# A minibinder for PTS lactose/cellobiose transporter subunit IIA

The surface covered by the binder was a largely helical face of PTS lactose/cellobiose transporter subunit IIA. It ran from an acidic patch, across methionine, leucine and phenylalanine side chains, to an arginine and the C-terminal tail.

Target sequence: MAKISTDSISELTALLHKARQLCLASIDASLSGQYQKAQHLLDDGMRQFVQAHRIHAAMLASEDQDVDFAVVHAEDLLMSAELFTVMAARFIKAAEKGKVSM

Starting binder, 74 residues: MEEFREMIEVMKLFLKASGIKDKELIKKIKKLEKALKKVEEKGGFKSFEEYLNFRKSFYKNMGNSAKILIKLLD

Predicted starting complex, target first:
Amino acid sequence: MAKISTDSISELTALLHKARQLCLASIDASLSGQYQKAQHLLDDGMRQFVQAHRIHAAMLASEDQDVDFAVVHAEDLLMSAELFTVMAARFIKAAEKGKVSM
Amino acid sequence: MEEFREMIEVMKLFLKASGIKDKELIKKIKKLEKALKKVEEKGGFKSFEEYLNFRKSFYKNMGNSAKILIKLLD
């Protein structure tokens, strides 16, 4: 039974931070009326999130019985990135309809 | 713990940018922020169990708040 490696946690964390940054940049672009740029930034953020999700799924499949703060922190980042992704997508759509502005 | 603060700040940004003045949604976000501030002021969680209980309640309430916000934008 393999334990979750430090490299996997580090890679997961880096991907989730990047996904979060891209989603925030997407929201900023939406507020500036740059909807095509906003969608490209969101797409990039979603790609990072999907890869992070794959790493997380592999970690869960390893039957790791040790739960420590590093693993729980990575799960918090994953849930945070998921929320940012959903909200950014809806924000772009709302901004294109003129329902939100700076 | 930084992740919880970021989620609250994103929700505040959405409220400001959308112009939504729904009192129940604003109240829910303020309640979440008040709960987080208490943890921040005491220097963080005092046990792993406190962290897990806070996390469970926070994500449930944040998810419900996000659902309300999405409905109001539709």

All structures here were predicted, and the binding outcomes were computed from their interfaces rather than measured. Each step applied edits to the best binder so far, called the parent.

Step 1. Once V10E, A17L, Y59F and L73V were made, the predicted interaction was weakened. The edits put a charge and a larger aliphatic group into helix 1 and trimmed two side chains in helix 3. Neither parent nor variant could be placed reliably on the target, so contacts offered no explanation.

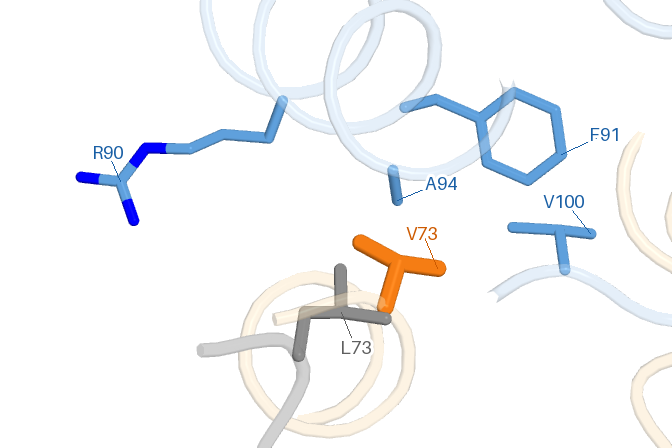
L73V is shown with the old side chain in gray, the new one in orange, and target Arg90, Phe91, Ala94 and Val100 in blue. Throughout, dashed lines are the polar contacts of just the one model drawn; the discussion ignores those that don't recur across predictions.

Step 2. The M11Y variant gave a loss in predicted affinity. A rigid aromatic ring replaced a flexible side chain in helix 1, and the binding mode remained uncertain.

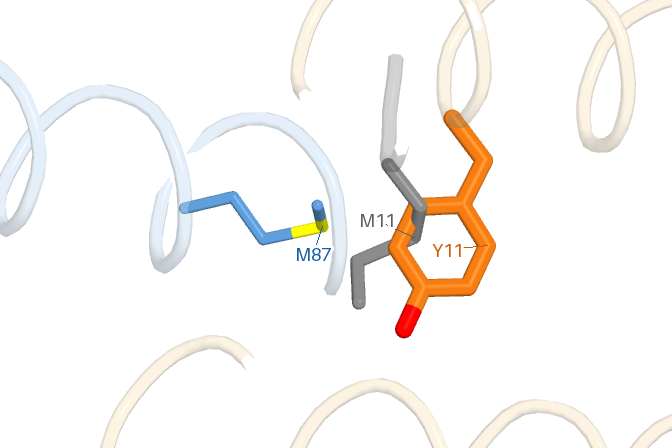
M11Y is shown beside target Met87.

Step 3. According to the model, E3Y, E6W, F14L and R55Y likely diminished binding. Three charged residues in helices 1 and 3 became aromatic and binder Phe14 lost its ring, but there was no dependable interface to interpret.

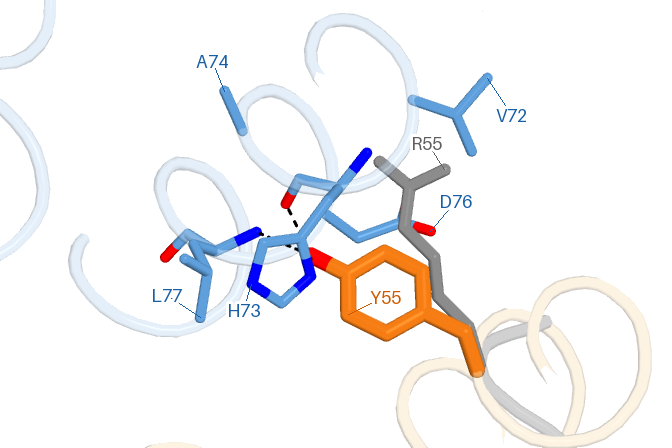
R55Y is shown near target Val72, His73 and Asp76, with the old binder laid onto the new pose.

Step 4. With V10G, Y59T, L69F and D74N in place, the predicted interaction stayed about level with the parent's. Binder position 10 lost its side chain and the terminal residue its acid group, while the orientation stayed unresolved.

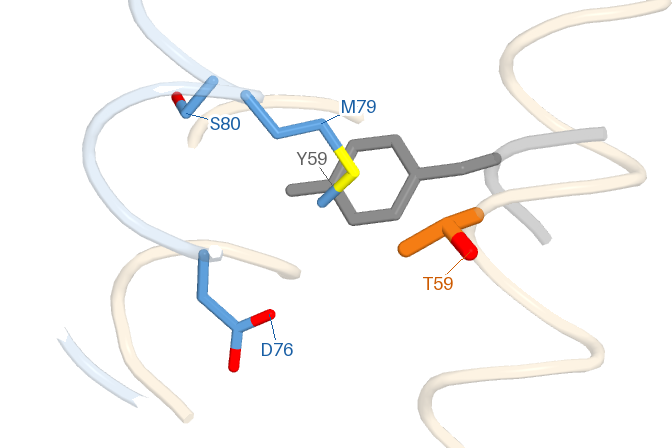
Y59T is shown with target Asp76, Met79 and Ser80.

Step 5. The F48I variant roughly matched the parent in predicted affinity. Exchanging a ring for a branched aliphatic group in helix 3 did not settle the binder's placement.

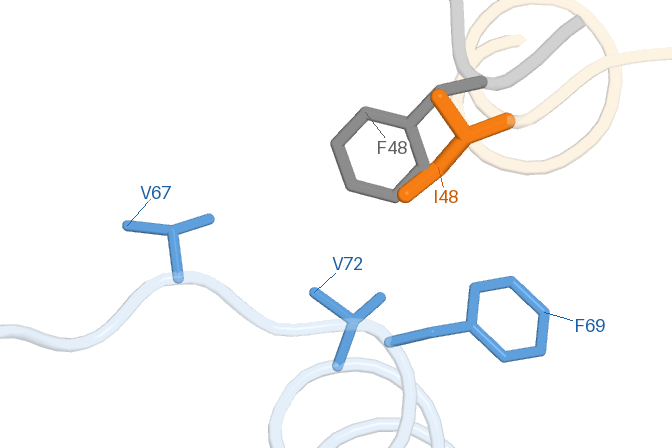
F48I is shown near target Val67, Phe69 and Val72.

Step 6. The model suggested that A17I, I70Y and L73F had little effect on binding. Added bulk in helices 1 and 3 produced no reliable complex, and the starting design remained the parent.

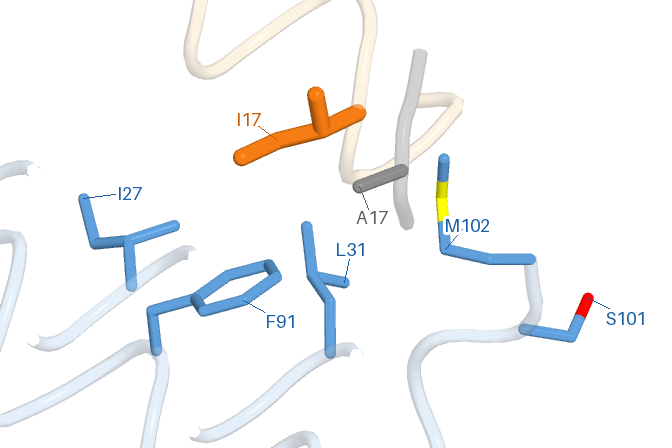
A17I is shown among target Ile27, Leu31, Phe91 and Met102.

Step 7. Once V10L was made, the predicted interaction was greatly strengthened. The binder now took a defined position, with its Leu10 in helix 1 resting against target Leu83, Phe84 and Met87. Leucine reaches farther than valine and favors a helix more, and either property may have helped seat it on this nonpolar patch. The variant became the parent.

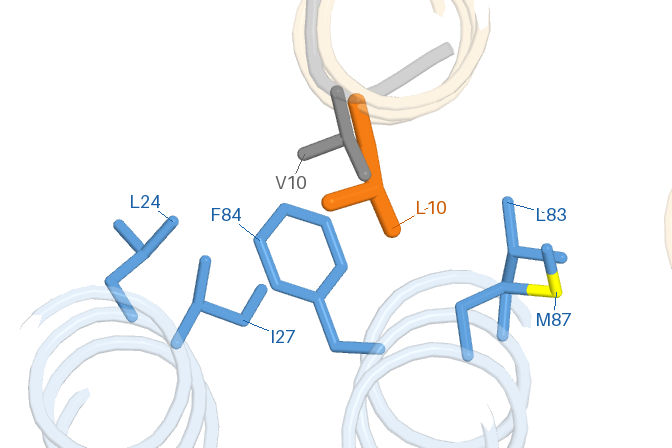
V10L is shown with target Ile27, Leu83, Phe84 and Met87.

Step 8. The variant carrying M62I and I70L gained predicted affinity. In helix 3, binder Ile62 only grazed target Leu83, where methionine had made fuller contact, and binder Leu70 met target Met87 and Arg90 as isoleucine had. These contacts did not explain the gain. Both edits were carried forward.

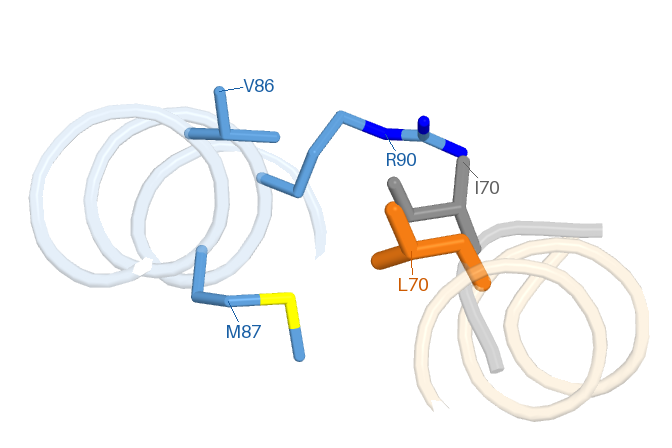
I70L is shown beside target Val86, Met87 and Arg90.

Step 9. By the model's account, E3S, R55K and L70V likely diminished binding sharply. Binder Ser3 removed a negative charge close to target Asp76, and binder Lys55 kept the salt bridges to target Glu75 and Asp76 but left Val72. The shorter binder Val70 no longer reached target Met87, and contacts with target Ile27, Phe69 and Ala94 lapsed elsewhere. Lost nonpolar contact may have outweighed the relief of repulsion.

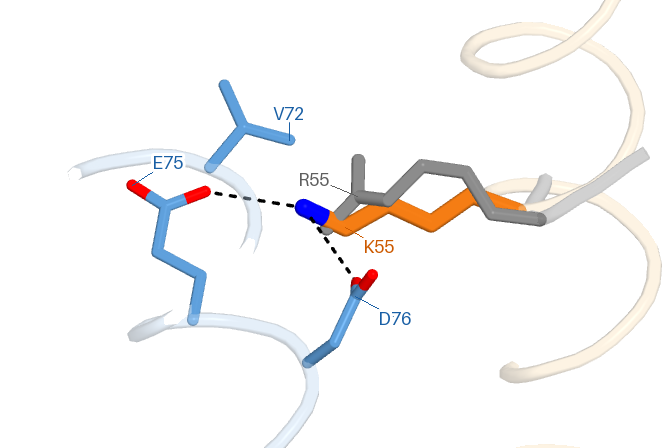
R55K is shown with target Val72, Glu75 and Asp76.

Step 10. After L10M, R55P, L69I and L70K, the predicted interaction was severely undermined. Binder Met10 still lay on the nonpolar patch, but binder positions 69 and 70 both released target Met87. Proline at 55 removed the salt bridges and may have distorted helix 3, while lysine at 70 set a positive charge against target Arg90.

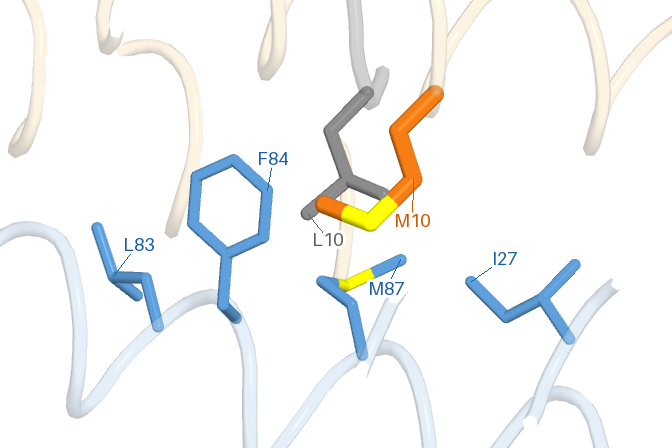
L10M is shown among target Ile27, Leu83, Phe84 and Met87.

Step 11. The variant with E3L, E6M, L13M and K16W suffered a large loss in predicted affinity. Along helix 1, binder Leu3 lay against target Asp76 and Leu77, but binder Met6 gave up the salt bridge to target Arg20 and the contact with Phe84. Binder Met13 and Trp16 only brushed target Ile27 and Met102, respectively. The helix apparently fitted less well despite its added hydrophobicity.

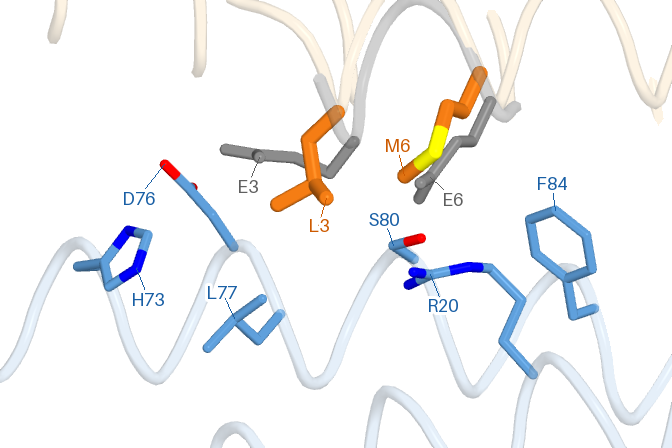
E3L and E6M are shown with target Arg20, Asp76, Leu77 and Phe84.

Step 12. The model indicated that M7Q, L10A and D74K likely reduced binding greatly. The complex lost its defined arrangement. In the parent, binder Met7 and Leu10 had together covered target Ser80, Leu83, Phe84 and Met87, and binder Asp74 had paired with target Arg90. Reduced nonpolar cover and charge reversal were both plausible causes.

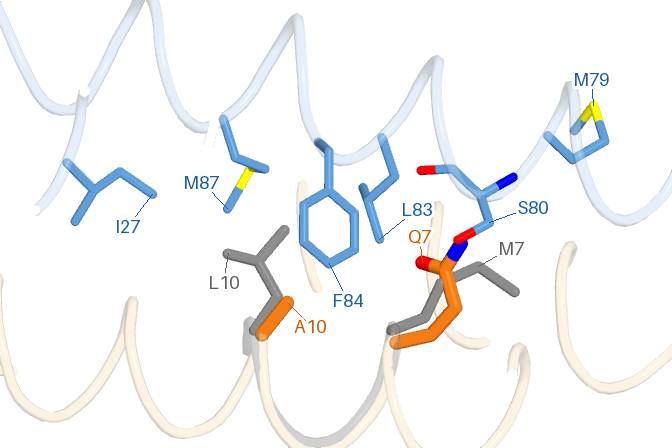
L10A and M7Q are shown near target Ser80, Leu83, Phe84 and Met87, with the variant laid onto the parent's pose.

Step 13. Once E6D, L13F, S18A and Y51H were made, the predicted interaction was strengthened. Binder Phe13 kept leucine's contacts with target Ile27 and Met102 and added Phe91, a natural partner for an aromatic ring. Binder Asp6 retained the salt bridge to target Arg20, and binder Ala18 stayed peripheral. Binder His51 left target Phe69 but preserved the hydrogen bond to Asp76. No edit could be credited alone, and all four passed into the parent.

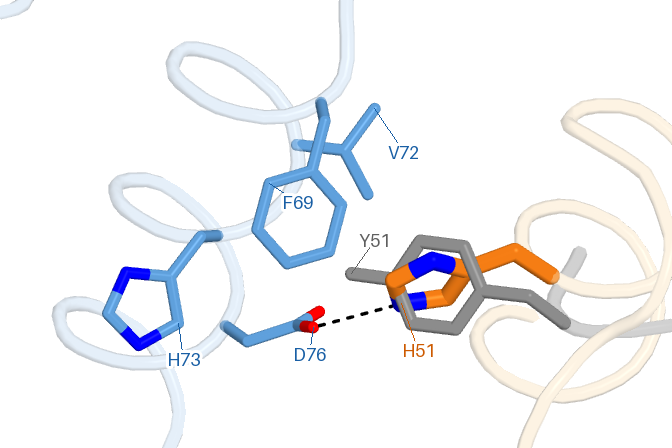
Y51H is shown with target Phe69, Val72, His73 and Asp76.

Step 14. The variant bearing E3I, F4Y, M7I and K16R showed a steep loss in predicted affinity. Binder Ile3 removed the like charge near target Asp76, to which binder Tyr4 formed a hydrogen bond, and binder Ile7 kept methionine's partners. However, binder Arg16 did not hold target Met102, and contacts with target Val72, Leu83 and Val100 were lost elsewhere. Two β-branched side chains may have altered how helix 1 sat.

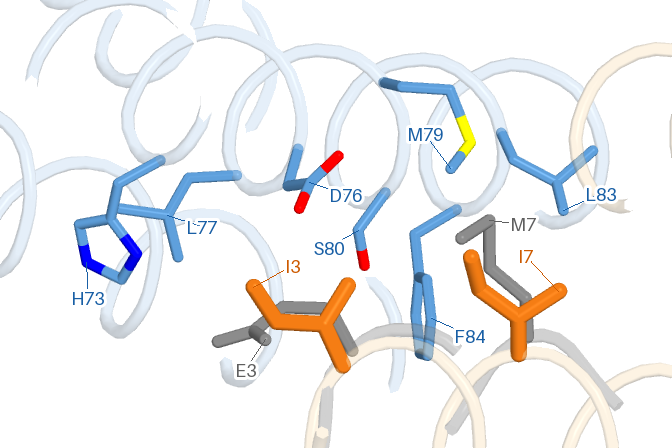
E3I and M7I are shown near target Asp76, Leu77, Ser80 and Leu83.

Step 15. According to the model, M11I likely left binding about unchanged. Binder Ile11 in helix 1 engaged target Leu83 and Met87, where methionine had only skimmed the latter. Binder Phe48 meanwhile parted from target Asp68 and Phe69, possibly offsetting this. The edit was not kept.

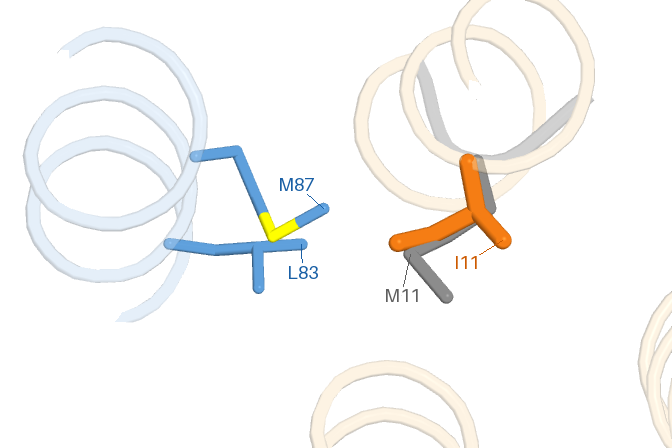
M11I is shown beside target Leu83 and Met87.

Step 16. With A17E, A18Y and L70Q introduced, the predicted interaction was much weaker, and the binder could no longer be placed reliably. Its Ala17 had nestled against target Phe91, Val100 and Met102, with a main-chain hydrogen bond to Ser101. A charged glutamate and a bulky neighbor probably fitted poorly there, although replacing binder Leu70, which had covered target Met87, may also have mattered.

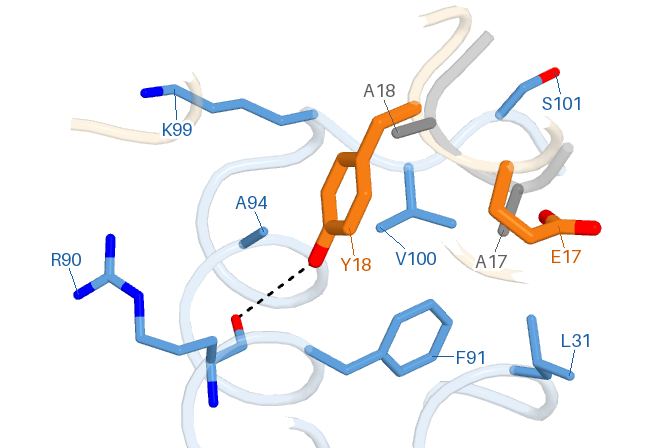
A17E and A18Y are shown with target Phe91, Lys99, Val100 and Ser101.

Step 17. The variant combining F48I, Y59S and I68L gained predicted affinity. In helix 3, binder Ile48 kept target Asp68 but lost Phe69, and binder Ser59 gave up a hydrogen bond to target Glu82 and most contact with Met79. Binder position 68 had no lasting partner before or after. Binder Phe4 and Met7 now reached target Met79, perhaps using room vacated by the tyrosine. All three edits were retained.

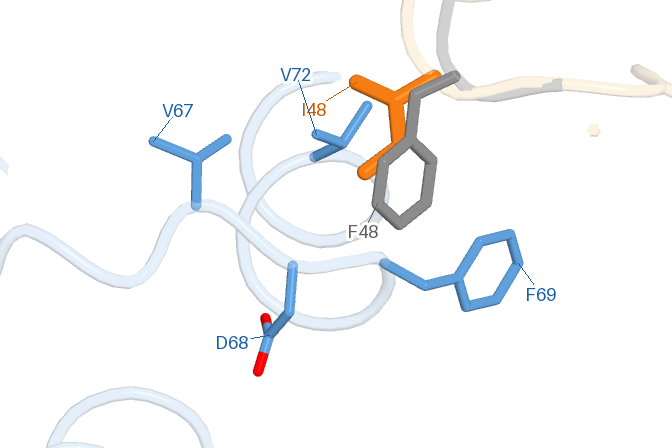
F48I is shown near target Val67, Asp68, Phe69 and Val72.

Step 18. The model suggested that R55K and L70D together had little effect on binding. Binder Lys55 kept the salt bridges to target Glu75 and Asp76 but lost the hydrogen bond to the Val72 backbone. Binder Asp70 traded contact with target Met87 for a salt bridge to Arg90, apparently an even exchange. The parent was left unchanged.

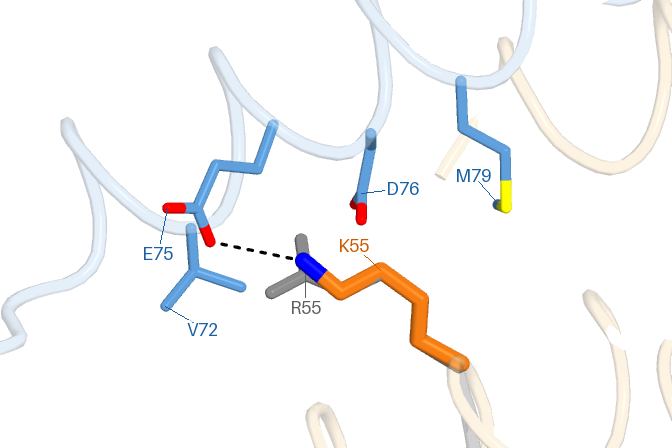
R55K is shown with target Val72, Glu75, Asp76 and Met79.

The best design was that of step 17, carrying E6D, V10L, L13F, S18A, F48I, Y51H, Y59S, M62I, I68L and I70L. It was predicted to bind far better than the start, through a confidently modelled interface.

Final sequence: MEEFRDMIELMKFFLKAAGIKDKELIKKIKKLEKALKKVEEKGGFKSIEEHLNFRKSFSKNIGNSAKLLLKLLD

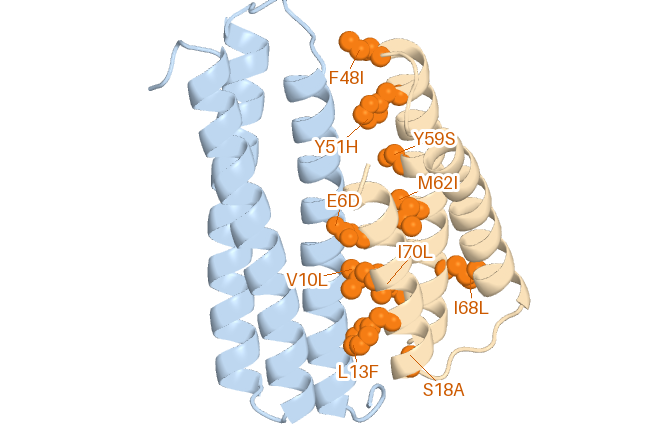
The final complex is shown with the target in pale blue, the binder in pale orange, and side chains that differ from the start as orange spheres.

The predictions favored a nonpolar stripe on helix 1, centered on binder Leu10 over target Phe84 and Met87; V10L was the only edit to give a gain by itself. In the best design, binder Phe4 and Met7 extended the stripe over target Met79, while binder Phe13, Phe14 and the small Ala17 gathered around target Phe91.

Around this core, the favored designs offered complementary polar groups: an acid at binder position 6 for target Arg20, a hydrogen-bonding ring at 51 for target Asp76, arginine or lysine at 55 for target Glu75 and Asp76, and aspartate at 74 for target Arg90. Binder position 70 accommodated leucine or, alongside R55K, aspartate. Combinations that shrank binder Leu10, crowded and charged positions 17 and 18, put proline in helix 3 or removed salt bridges were predicted to fare much worse, as was every combination that replaced binder Glu3 in a well-placed parent, despite its like charge with target Asp76.